Antibody Fv variants against a Nocardia acyl carrier protein

The target is an acyl carrier protein from Nocardia, a member of the family of small proteins that carry growing acyl chains during biosynthesis. The site covers its C-terminal helical region and glycine-rich tail, along with an acidic loop near the N-terminus.

Target sequence: MVAPEEPDGVDDKNSARLRSITAEVLEVDPADIDMGAHFYDDLGASSLEKAEILGRIEREFAVRLTDGSVENLDSLDDALVVVGTAGGAGE

Starting Fv: VH: EVQLVQSGAEVKKPGSSVKVSCKASGGTFKKGLISWVRQAPGQGLEWMGGIFLLIDMTNYAQKFQGRVTITADESTSTAYMELSSLRSEDTAVYYCARQGFLPKDGLGTSWGQGTLVTVSS VL: NFMLTQPHSVSESPGKTVTISCTRSSGSIGSDWVYWYQQRPGSAPTTVIYRDSNRPSGVPDRFSGSIDSSSNSASLTISGLKTEDEADYYCQSFGDEFVGLVFGGGTKLTVL

Modelled complex:
């Protein structure tokens, strides 16, 4: 299968919301958040701040996170995969 | 871009087990949902279970609970499905299928070529 | 959990348009992505629509997918029918528990 292209908009909206949630928890400007940045190494989040970010994502996008998800999701790009499992952004 | 290659056909006796492999190439293995789907002769597609390593999640259809085990080895990009206590009605083609959820992980569904499992005495 | 219901068979002449429905029995069709698969005899399924309405590279634009909230259904529409379109078609969505797939019963398309 060739790498398919999807008409954009949904993923861009989801990325903006993920950056906004992260910026609120970390008290930074959303424009300063790179989707590929590592929560700990690049964004300087504590483990509690990462858990809060992921908890808000779970609630806002109605996606299921496990203890394994918390350990394995190192960046917002990873979180975006999980959000992509839902049918659209919701609300 | 994502390709799935399954292990070869098997002939099994009732009461035994079969383990089918599914090797993925392309994409990031842990970021795809791998499902096992079977099709009995002349019948439709029947979901058996799936595994999604990114979130450490494995789930099974209620019909197969207790008889099916799905595992994956990220280092070899290979998923496995083992079905135990085989009966004649388990004769079917067994497919693996992979779905990604972002463009870079391969949207859509890639299907393996299928593995015929024949259960007969 | 829910079921996806498809017509058992549909038929139409070359050059015409056919629509195959996929109706969700409970919960909203819009809650989860819908995929459509084509399966020719003796072959593995292939994807013709992903995430409701998107075509993989190589799938002709005469294949289209849509969602209708009022009838709680998804539809696959094939215009300009060709004899090579004769196949079984399945819709698929995700169940109440993530990782679970739900398939429709399949539709045999005959091109007369």
């Amino acid at each position: 299968m060739v790498a398919p292209e999807e008409p954009d908009g949904v993923d861009d909206k989801n990325s903006a919301r993920l950056r906004s949630i992260t910026a609120e928890v970390l008290e930074v400007d959303p424009a300063d958040i790179d989707m590929g940045a590592h929560f700990y190494d690049d964004l300087g989040a504590s483990s509690l701040e990462k858990a809060e970010i992921l908890g808000r994502i779970e609630r806002e996008f109605a996606v299921r996170l496990t203890d394994g998800s918390v350990e394995n999701l190192d960046s917002l790009d990873d979180a975006l995969v999980v959000v992509g499992t839902a049918g659209g952004a919701g609300e | 871009e994502v390709q799935l290659v399954q292990s070869g056909a098997e002939v099994k006796k009732p009461g035994s087990s079969v383990k089918v492999s599914c090797k993925a190439s392309g994409g990031t293995f842990k970021k795809g949902l791998i499902s096992w789907v079977r099709q009995a002769p002349g019948q439709g597609l029947e979901w058996m279970g799936g595994i999604f390593l990114l979130i450490d999640m494995t789930n099974y259809a209620q019909k197969f609970q207790g008889r099916v085990t799905i595992t994956a080895d990220e280092s070899t990009s290979t998923a496995y499905m083992e079905l135990s206590s085989l009966r004649s009605e388990d004769t079917a083609v067994y497919y693996c299928a992979r779905q990604g959820f972002l463009p870079k992980d391969g949207l859509g569904t890639s299907w393996g070529q299928g593995t015929l499992v024949t259960v007969s005495s | 959990n829910f079921m996806l219901t498809q017509p058992h068979s549909v038929s139409e002449s070359p050059g015409k348009t056919v629509t195959i429905s996929c109706t969700r029995s409970s919960g909203s069709i819009g809650s989860d992505w819908v995929y459509w698969y084509q399966q020719r005899p003796g072959s593995a399924p292939t994807t013709v629509i992903y995430r409701d309405s998107n075509r993989p590279s190589g799938v002709p634009d005469r294949f289209s997918g849509s969602i209708d909230s009022s009838s709680n259904s998804a539809s696959l529409t094939i215009s300009g029918l060709k004899t090579e379109d004769e196949a079984d078609y399945y819709c698929q969505s995700f169940g109440d528990e993530f990782v679970g797939l739900v398939f429709g019963g399949g539709t045999k398309l005959t091109v007369l």

All structures and changes in binding here come from prediction, not measurement. Binder residues carry H: or L: for the heavy or light chain, and target residues have no prefix. Numbering is sequential along each chain and follows no antibody scheme.

In the starting model, H:L54, H:F101 and H:L102 cover L73, L80, V81, G84 and T85. Salt bridges join H:K31 to D78, H:K104 to D77, and L:R51 to E6 and D11, while L:W33 lies against the tail. Each trial is built on and compared with the baseline, meaning the best design so far.

1. M to Q at position H:57 and R to E at position L:51 give a poorer predicted binder. H:M57 has no steady contact, but L:R51 pairs with E6 and D11. A glutamate there plausibly repels both acids, though the variant cannot be placed reliably and neither edit is tested alone.

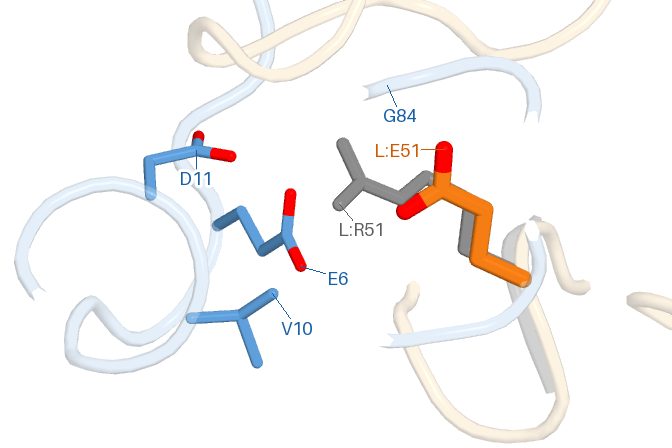
R to E at L:51, overlaid on the baseline pose near E6, V10, D11 and G84, with the old side chain gray, the new one orange and target residues blue. These views use one predicted model apiece and draw its polar contacts as dashes; a bond that most other predictions lack is treated as absent in the text.

2. F to T at position H:101 is a predicted loss. This CDR-H3 phenylalanine rests on G84 and T85, where the lack of a glycine side chain lets a flat ring approach the helix. Threonine is probably too small to cover that surface, although its pose is uncertain.

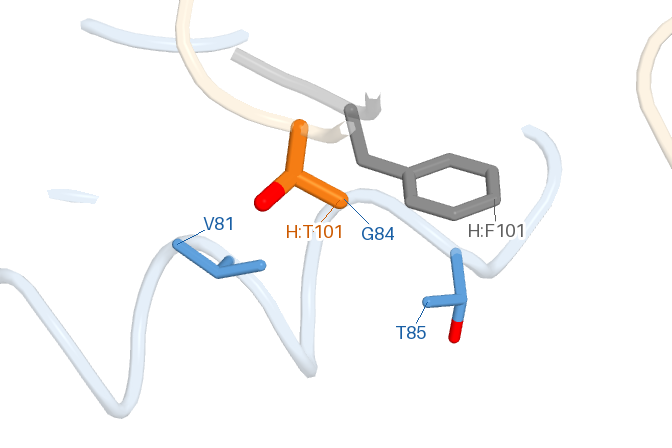
F to T at H:101, overlaid on the baseline pose beside V81, G84 and T85.

3. With I to E at position H:55, F to P at position H:101 and G to S at position H:108, the modelled interaction gets weaker. H:I55 touches S69 and hydrogen-bonds to T66 through its own backbone, while H:G108 has no regular partner. No dependable pose emerges. Given trial 2, losing the H:101 ring could be enough to explain the result.

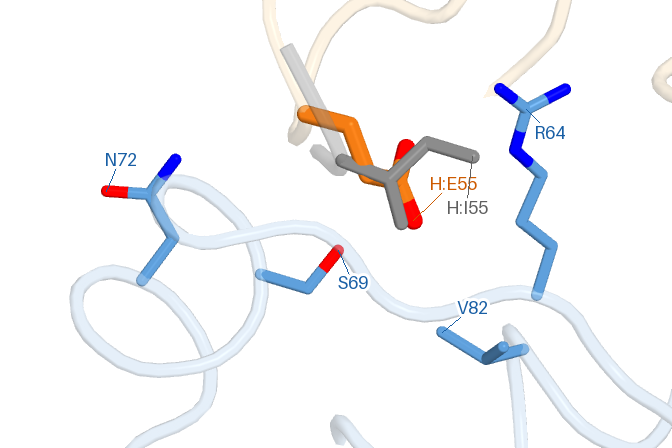
I to E at H:55, overlaid on the baseline pose among R64, S69, N72 and V82.

4. K to A at position H:31 and D to E at position H:105 are predicted to destabilize the complex. Alanine cannot keep the salt bridge from H:K31 to D78, whereas H:D105 only grazes V81. The missing lysine is the likelier cause, but the variant's placement is too uncertain to check.

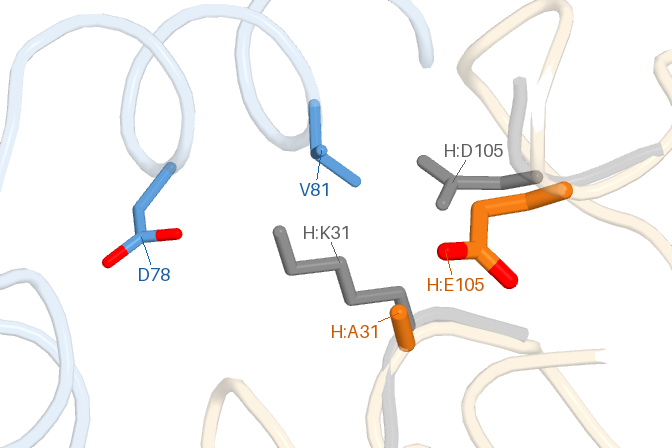
K to A at H:31 and D to E at H:105, overlaid on the baseline pose with D78 and V81.

5. L to V at position H:107 makes a poorer predicted binder. The leucine lies against E6. Valine is also hydrophobic but shorter, so it may fail to reach the N-terminal loop; the model does not settle on a clear arrangement.

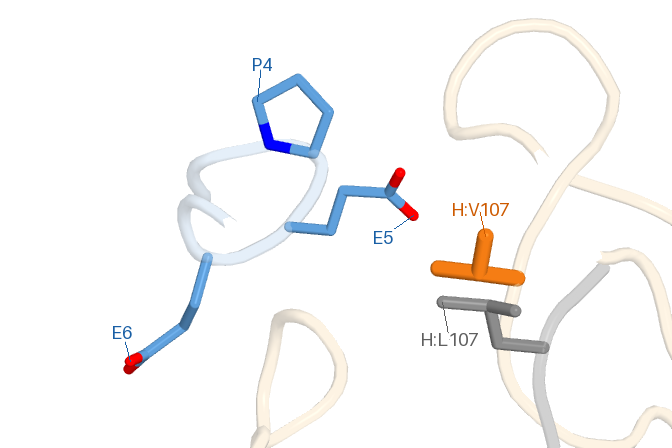
L to V at H:107, near P4, E5 and E6.

6. D to N at position L:32 and F to Q at position L:98 bring a large predicted gain. L:D32 only brushes G87, whereas L:N32 hydrogen-bonds to the T85 backbone. L:Q98 trades the ring's contact with T85 for packing against V63 and a hydrogen bond to the R64 backbone. Neutral amides may suit this exposed main chain, though the credit cannot be divided. The pose shifts, bringing H:I55 onto V82 and breaking the bridge from H:K104 to D77. Both edits enter the baseline.

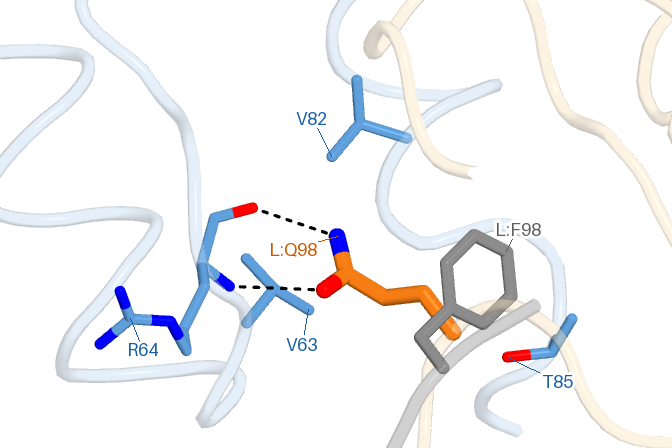
F to Q at L:98, with V63, R64, V82 and T85.

7. V to L at position L:99 is predicted to stabilize the complex. The valine has no consistent contact, but the leucine sits against T85 and their backbones share a hydrogen bond. The longer side chain may seat CDR-L3 better on the helix end. Elsewhere, H:F52 gains V82 and T85 and H:M57 reaches R64, while L:N32 loses its bond to T85. The edit is carried forward.

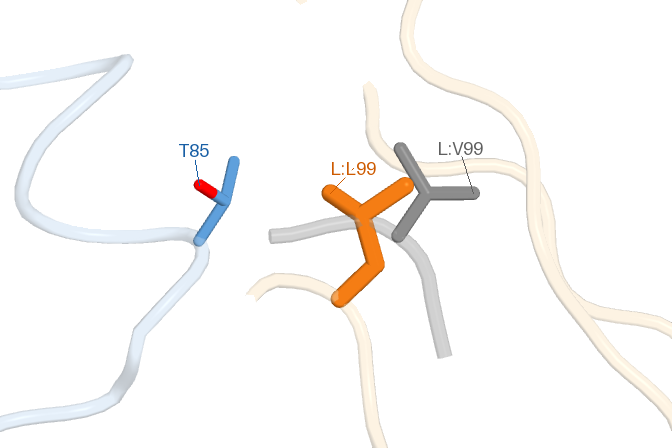
V to L at L:99, beside T85.

8. M to D at position H:57, G to H at position L:30 and Q to I at position L:98 make a much poorer predicted binder. H:D57 loses R64, and L:30 stays peripheral. L:I98 still touches T85, but gives up V63 and the glutamine's hydrogen bonds to T85 and the R64 backbone. Isoleucine's side chain cannot form such bonds, which probably accounts for part of the loss.

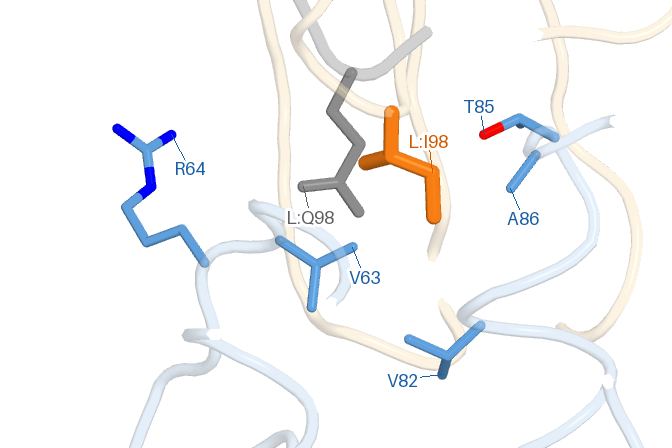
Q to I at L:98, among V63, R64, V82, T85 and A86.

9. After F to R at position H:101, G to M at position L:30 and R to S at position L:51, the modelled interaction gets much weaker. In the baseline, H:F101 covers V81, G84 and T85, L:R51 lies on G9 and bonds to its backbone, and L:G30 skims the tail. The variant has no trustworthy pose, but disturbing the helix and loop contacts together is a reasonable explanation.

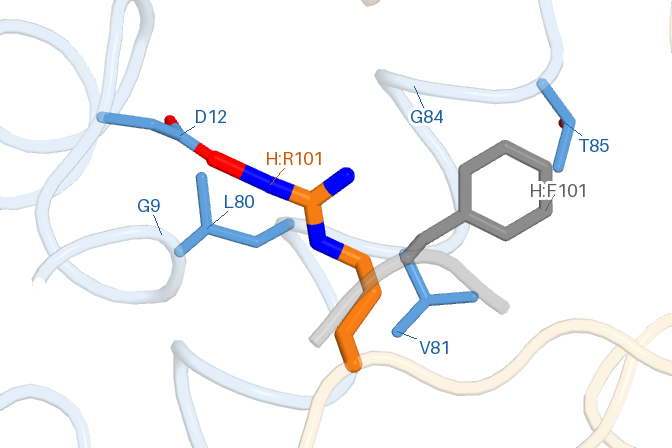
F to R at H:101, with G9, D12, L80, V81, G84 and T85.

10. K to H at position H:30, with L to N at both H:102 and H:107, yields a predicted loss. H:30 has no steady partner either way. H:L102 rests against D77 and V81 and H:L107 against G9, and neither asparagine keeps those contacts. The pose shifts, and H:F101 slides from G84 and T85 to L80. Asparagine is fairly close to leucine in shape, so its polarity may be the problem.

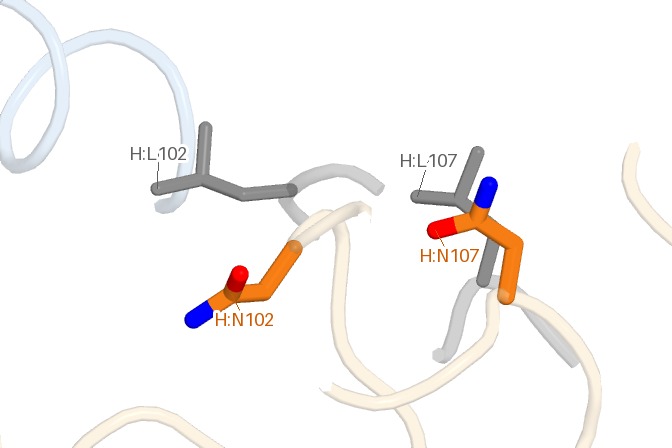
L to N at H:102 and H:107, with the old binder overlaid on the new pose and no target residue near enough to draw.

11. F to W at position H:52, N to H at position L:32 and R to L at position L:51 are predicted to destabilize the complex. H:W52 keeps the phenylalanine's contacts with V81, V82 and T85. In a shifted pose, L:H32 exchanges a hydrogen bond to the A86 backbone for contacts with T85 and G87. L:L51 touches V10 but lacks the arginine's bond to G9, which is one possible cause.

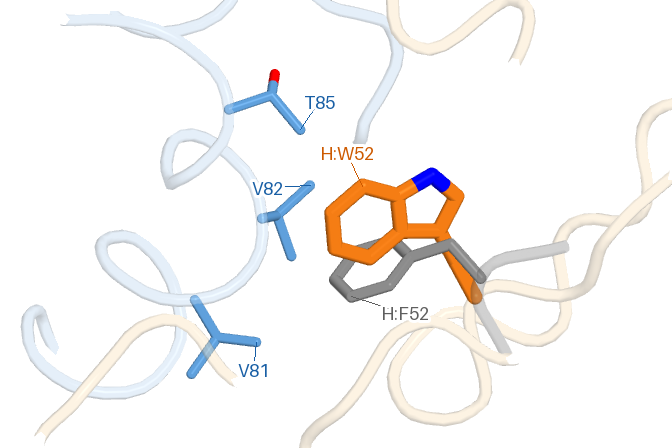
F to W at H:52, beside V81, V82 and T85.

12. L to Y at position H:54, N to H at position L:32 and Q to W at position L:98 produce a large predicted loss. H:Y54 leaves L73 for broad packing and hydrogen bonds with N72 and D78, and the L:32 hydrogen bond moves from A86 to G87. L:W98 touches V63 and A86 but drops the bonds to R64 and T85. As in trial 8, replacing the glutamine is suspect, and the tyrosine's added contacts do not rescue the design.

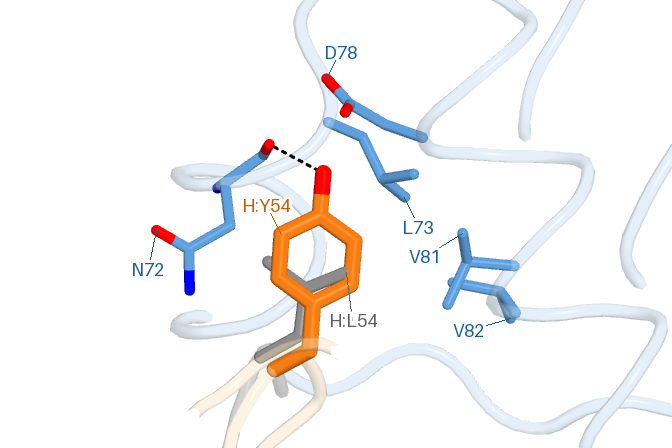
L to Y at H:54, among N72, L73, D78, V81 and V82.

13. F to D at position H:101, N to V at position L:32 and F to I at position L:94 leave a far poorer predicted binder. H:D101 loses the ring's hold on V81, G84 and T85, and L:V32 loses the bond to A86. L:I94 hardly reaches the target, where L:F94 lay against A86 and G87. A carboxylate seems ill suited to an uncharged patch on an acidic protein, though all three edits may contribute.

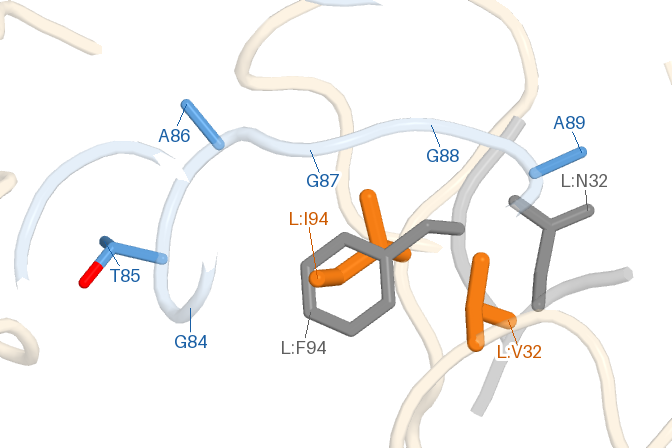
F to I at L:94 and N to V at L:32, along G84 through A89.

14. With F to L at position H:52, M to E at position H:57 and K to S at position H:104, the modelled interaction gets stronger. The edited residues' contacts do not explain it: H:L52 keeps only V81, H:E57 has less contact with R64 than the methionine, and H:104 has no steady partner before or after. The benefit may be indirect, as H:L33 gains T85, H:L54 gains D78 and L:N32 gains G87, although hydrogen bonds to A86 and D8 disappear. All three edits join the baseline.

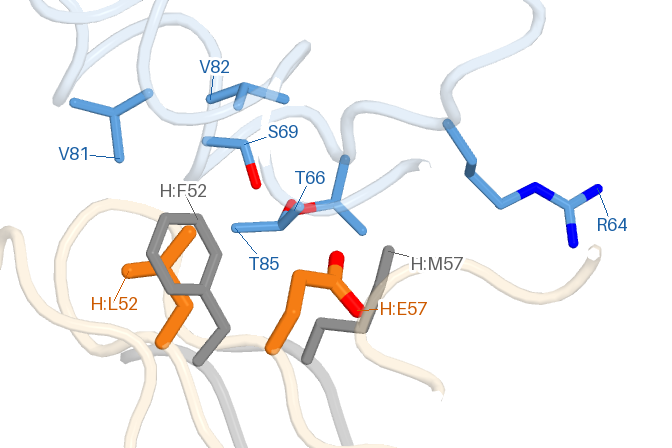
F to L at H:52 and M to E at H:57, with R64, T66, S69, V81, V82 and T85.

15. F to G at position H:101 and N to Y at position L:32 amount to a predicted loss. L:Y32 keeps G87 and adds a hydrogen bond from its backbone to K13, but H:G101 retains only a glancing contact with V81. The pose shifts, pulling H:L102 off D77 and H:L107 off G9. The missing phenylalanine is again the likely reason.

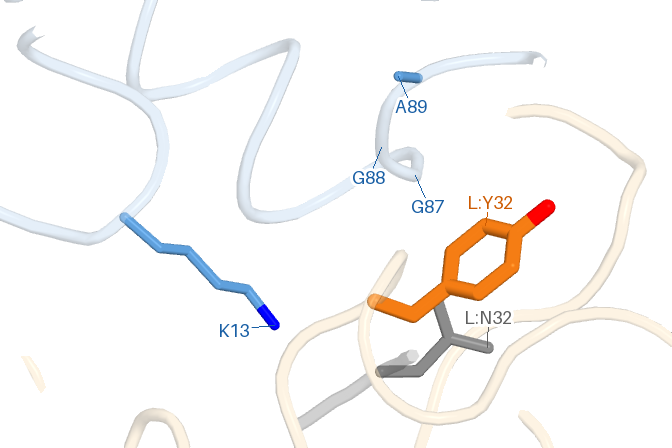
N to Y at L:32, near K13, G87, G88 and A89.

16. K to Y at position H:31 and Q to G at position L:98 give a poorer predicted binder. The D78 salt bridge goes, as do the glutamine's contacts with V63 and R64. The Fv adopts a different pose, with H:Y31 against G55, E58 and R59, suggesting that one or both original residues help fix its orientation.

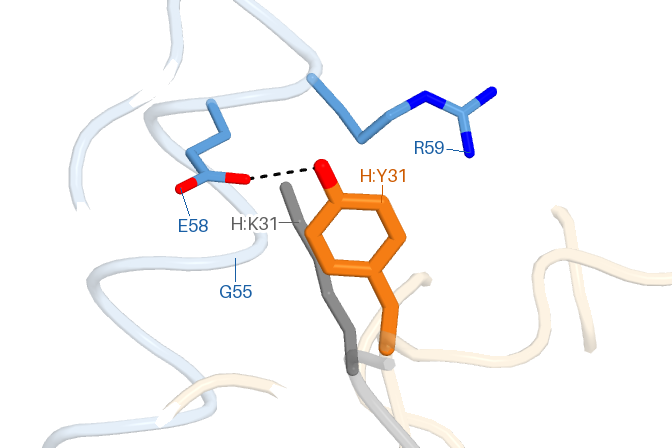
K to Y at H:31, with the old binder overlaid on the new pose near G55, E58 and R59.

17. L to W at position H:107 is predicted to destabilize the complex. Tryptophan keeps the leucine's contact with G9 and adds V10, so contacts alone do not account for the result. Together with trial 5, it suggests that this position prefers leucine's size and shape.

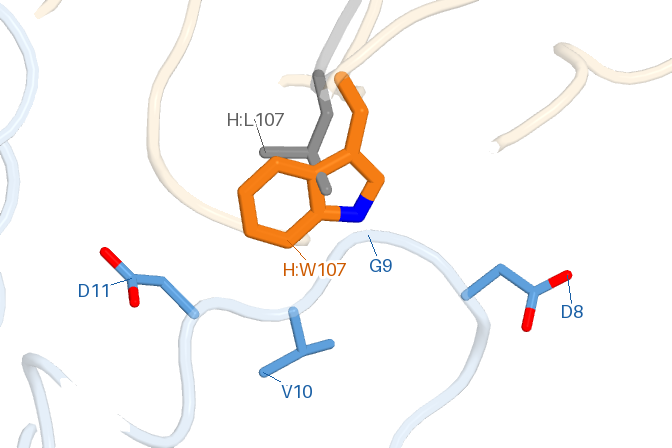
L to W at H:107, alongside D8, G9, V10 and D11.

18. On changing L to T at position H:107 and W to L at position L:33, the modelled interaction gets weaker. H:T107 loses G9, and L:L33 loses the tryptophan's contacts with D11 and A89. The hydrogen bonds from L:R51 and L:N54 to the G9 backbone also vanish. The larger side chains may hold the loop where their neighbours can reach it.

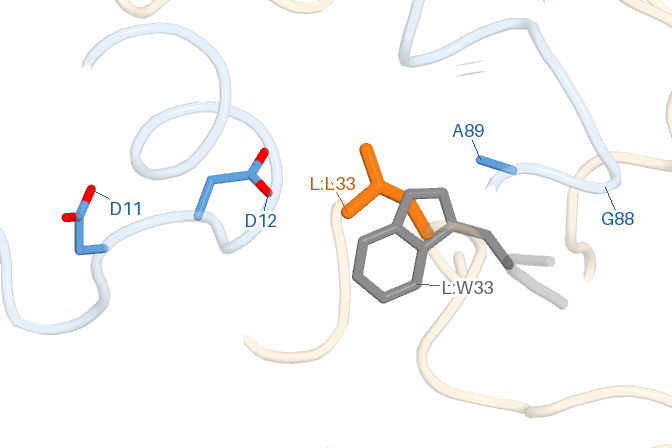
W to L at L:33, with D11, D12, G88 and A89.

The best design overall comes from trial 14 and is a far better predicted binder than the start. It carries L:N32 and L:Q98 from trial 6, L:L99 from trial 7, and H:L52, H:E57 and H:S104 from trial 14.

Final Fv: VH: EVQLVQSGAEVKKPGSSVKVSCKASGGTFKKGLISWVRQAPGQGLEWMGGILLLIDETNYAQKFQGRVTITADESTSTAYMELSSLRSEDTAVYYCARQGFLPSDGLGTSWGQGTLVTVSS VL: NFMLTQPHSVSESPGKTVTISCTRSSGSIGSNWVYWYQQRPGSAPTTVIYRDSNRPSGVPDRFSGSIDSSSNSASLTISGLKTEDEADYYCQSFGDEQLGLVFGGGTKLTVL

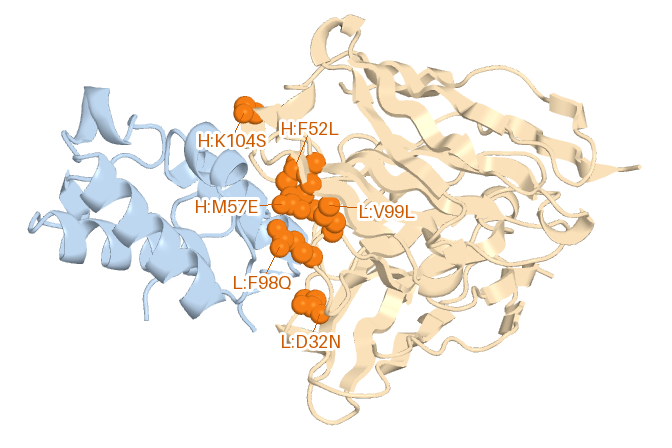
The whole final complex, with the target pale blue, the binder pale orange and side chains that differ from the start as orange spheres.

On the target's C-terminal helical region, the predictions favor hydrophobic cover: H:F101 over V81, G84 and T85, supported by leucines at H:33, H:52, H:54 and H:102 and by H:I55. Single edits give the firmest evidence, favoring phenylalanine at H:101, leucine at L:99 against T85, and leucine at H:107 against the N-terminal loop.

Around that core, they favor polar side chains with specific partners: L:Q98 for the R64 backbone, L:R51 for the G9 backbone and H:K31 for D78. L:N32 and the aromatic L:F94 meet the tail at G87, and L:W33 spans D11 and A89. These preferences come from combined edits and are less certain.

The predictions argue against small or charged residues at H:101, resizing H:107, making the CDR-H3 leucines polar, and giving up the hydrogen-bonding groups at L:51 or L:98. They also give no reason to add bulk just for extra contacts, since both H:Y54 and H:W107 touch more of the target yet belong to poorer predicted binders.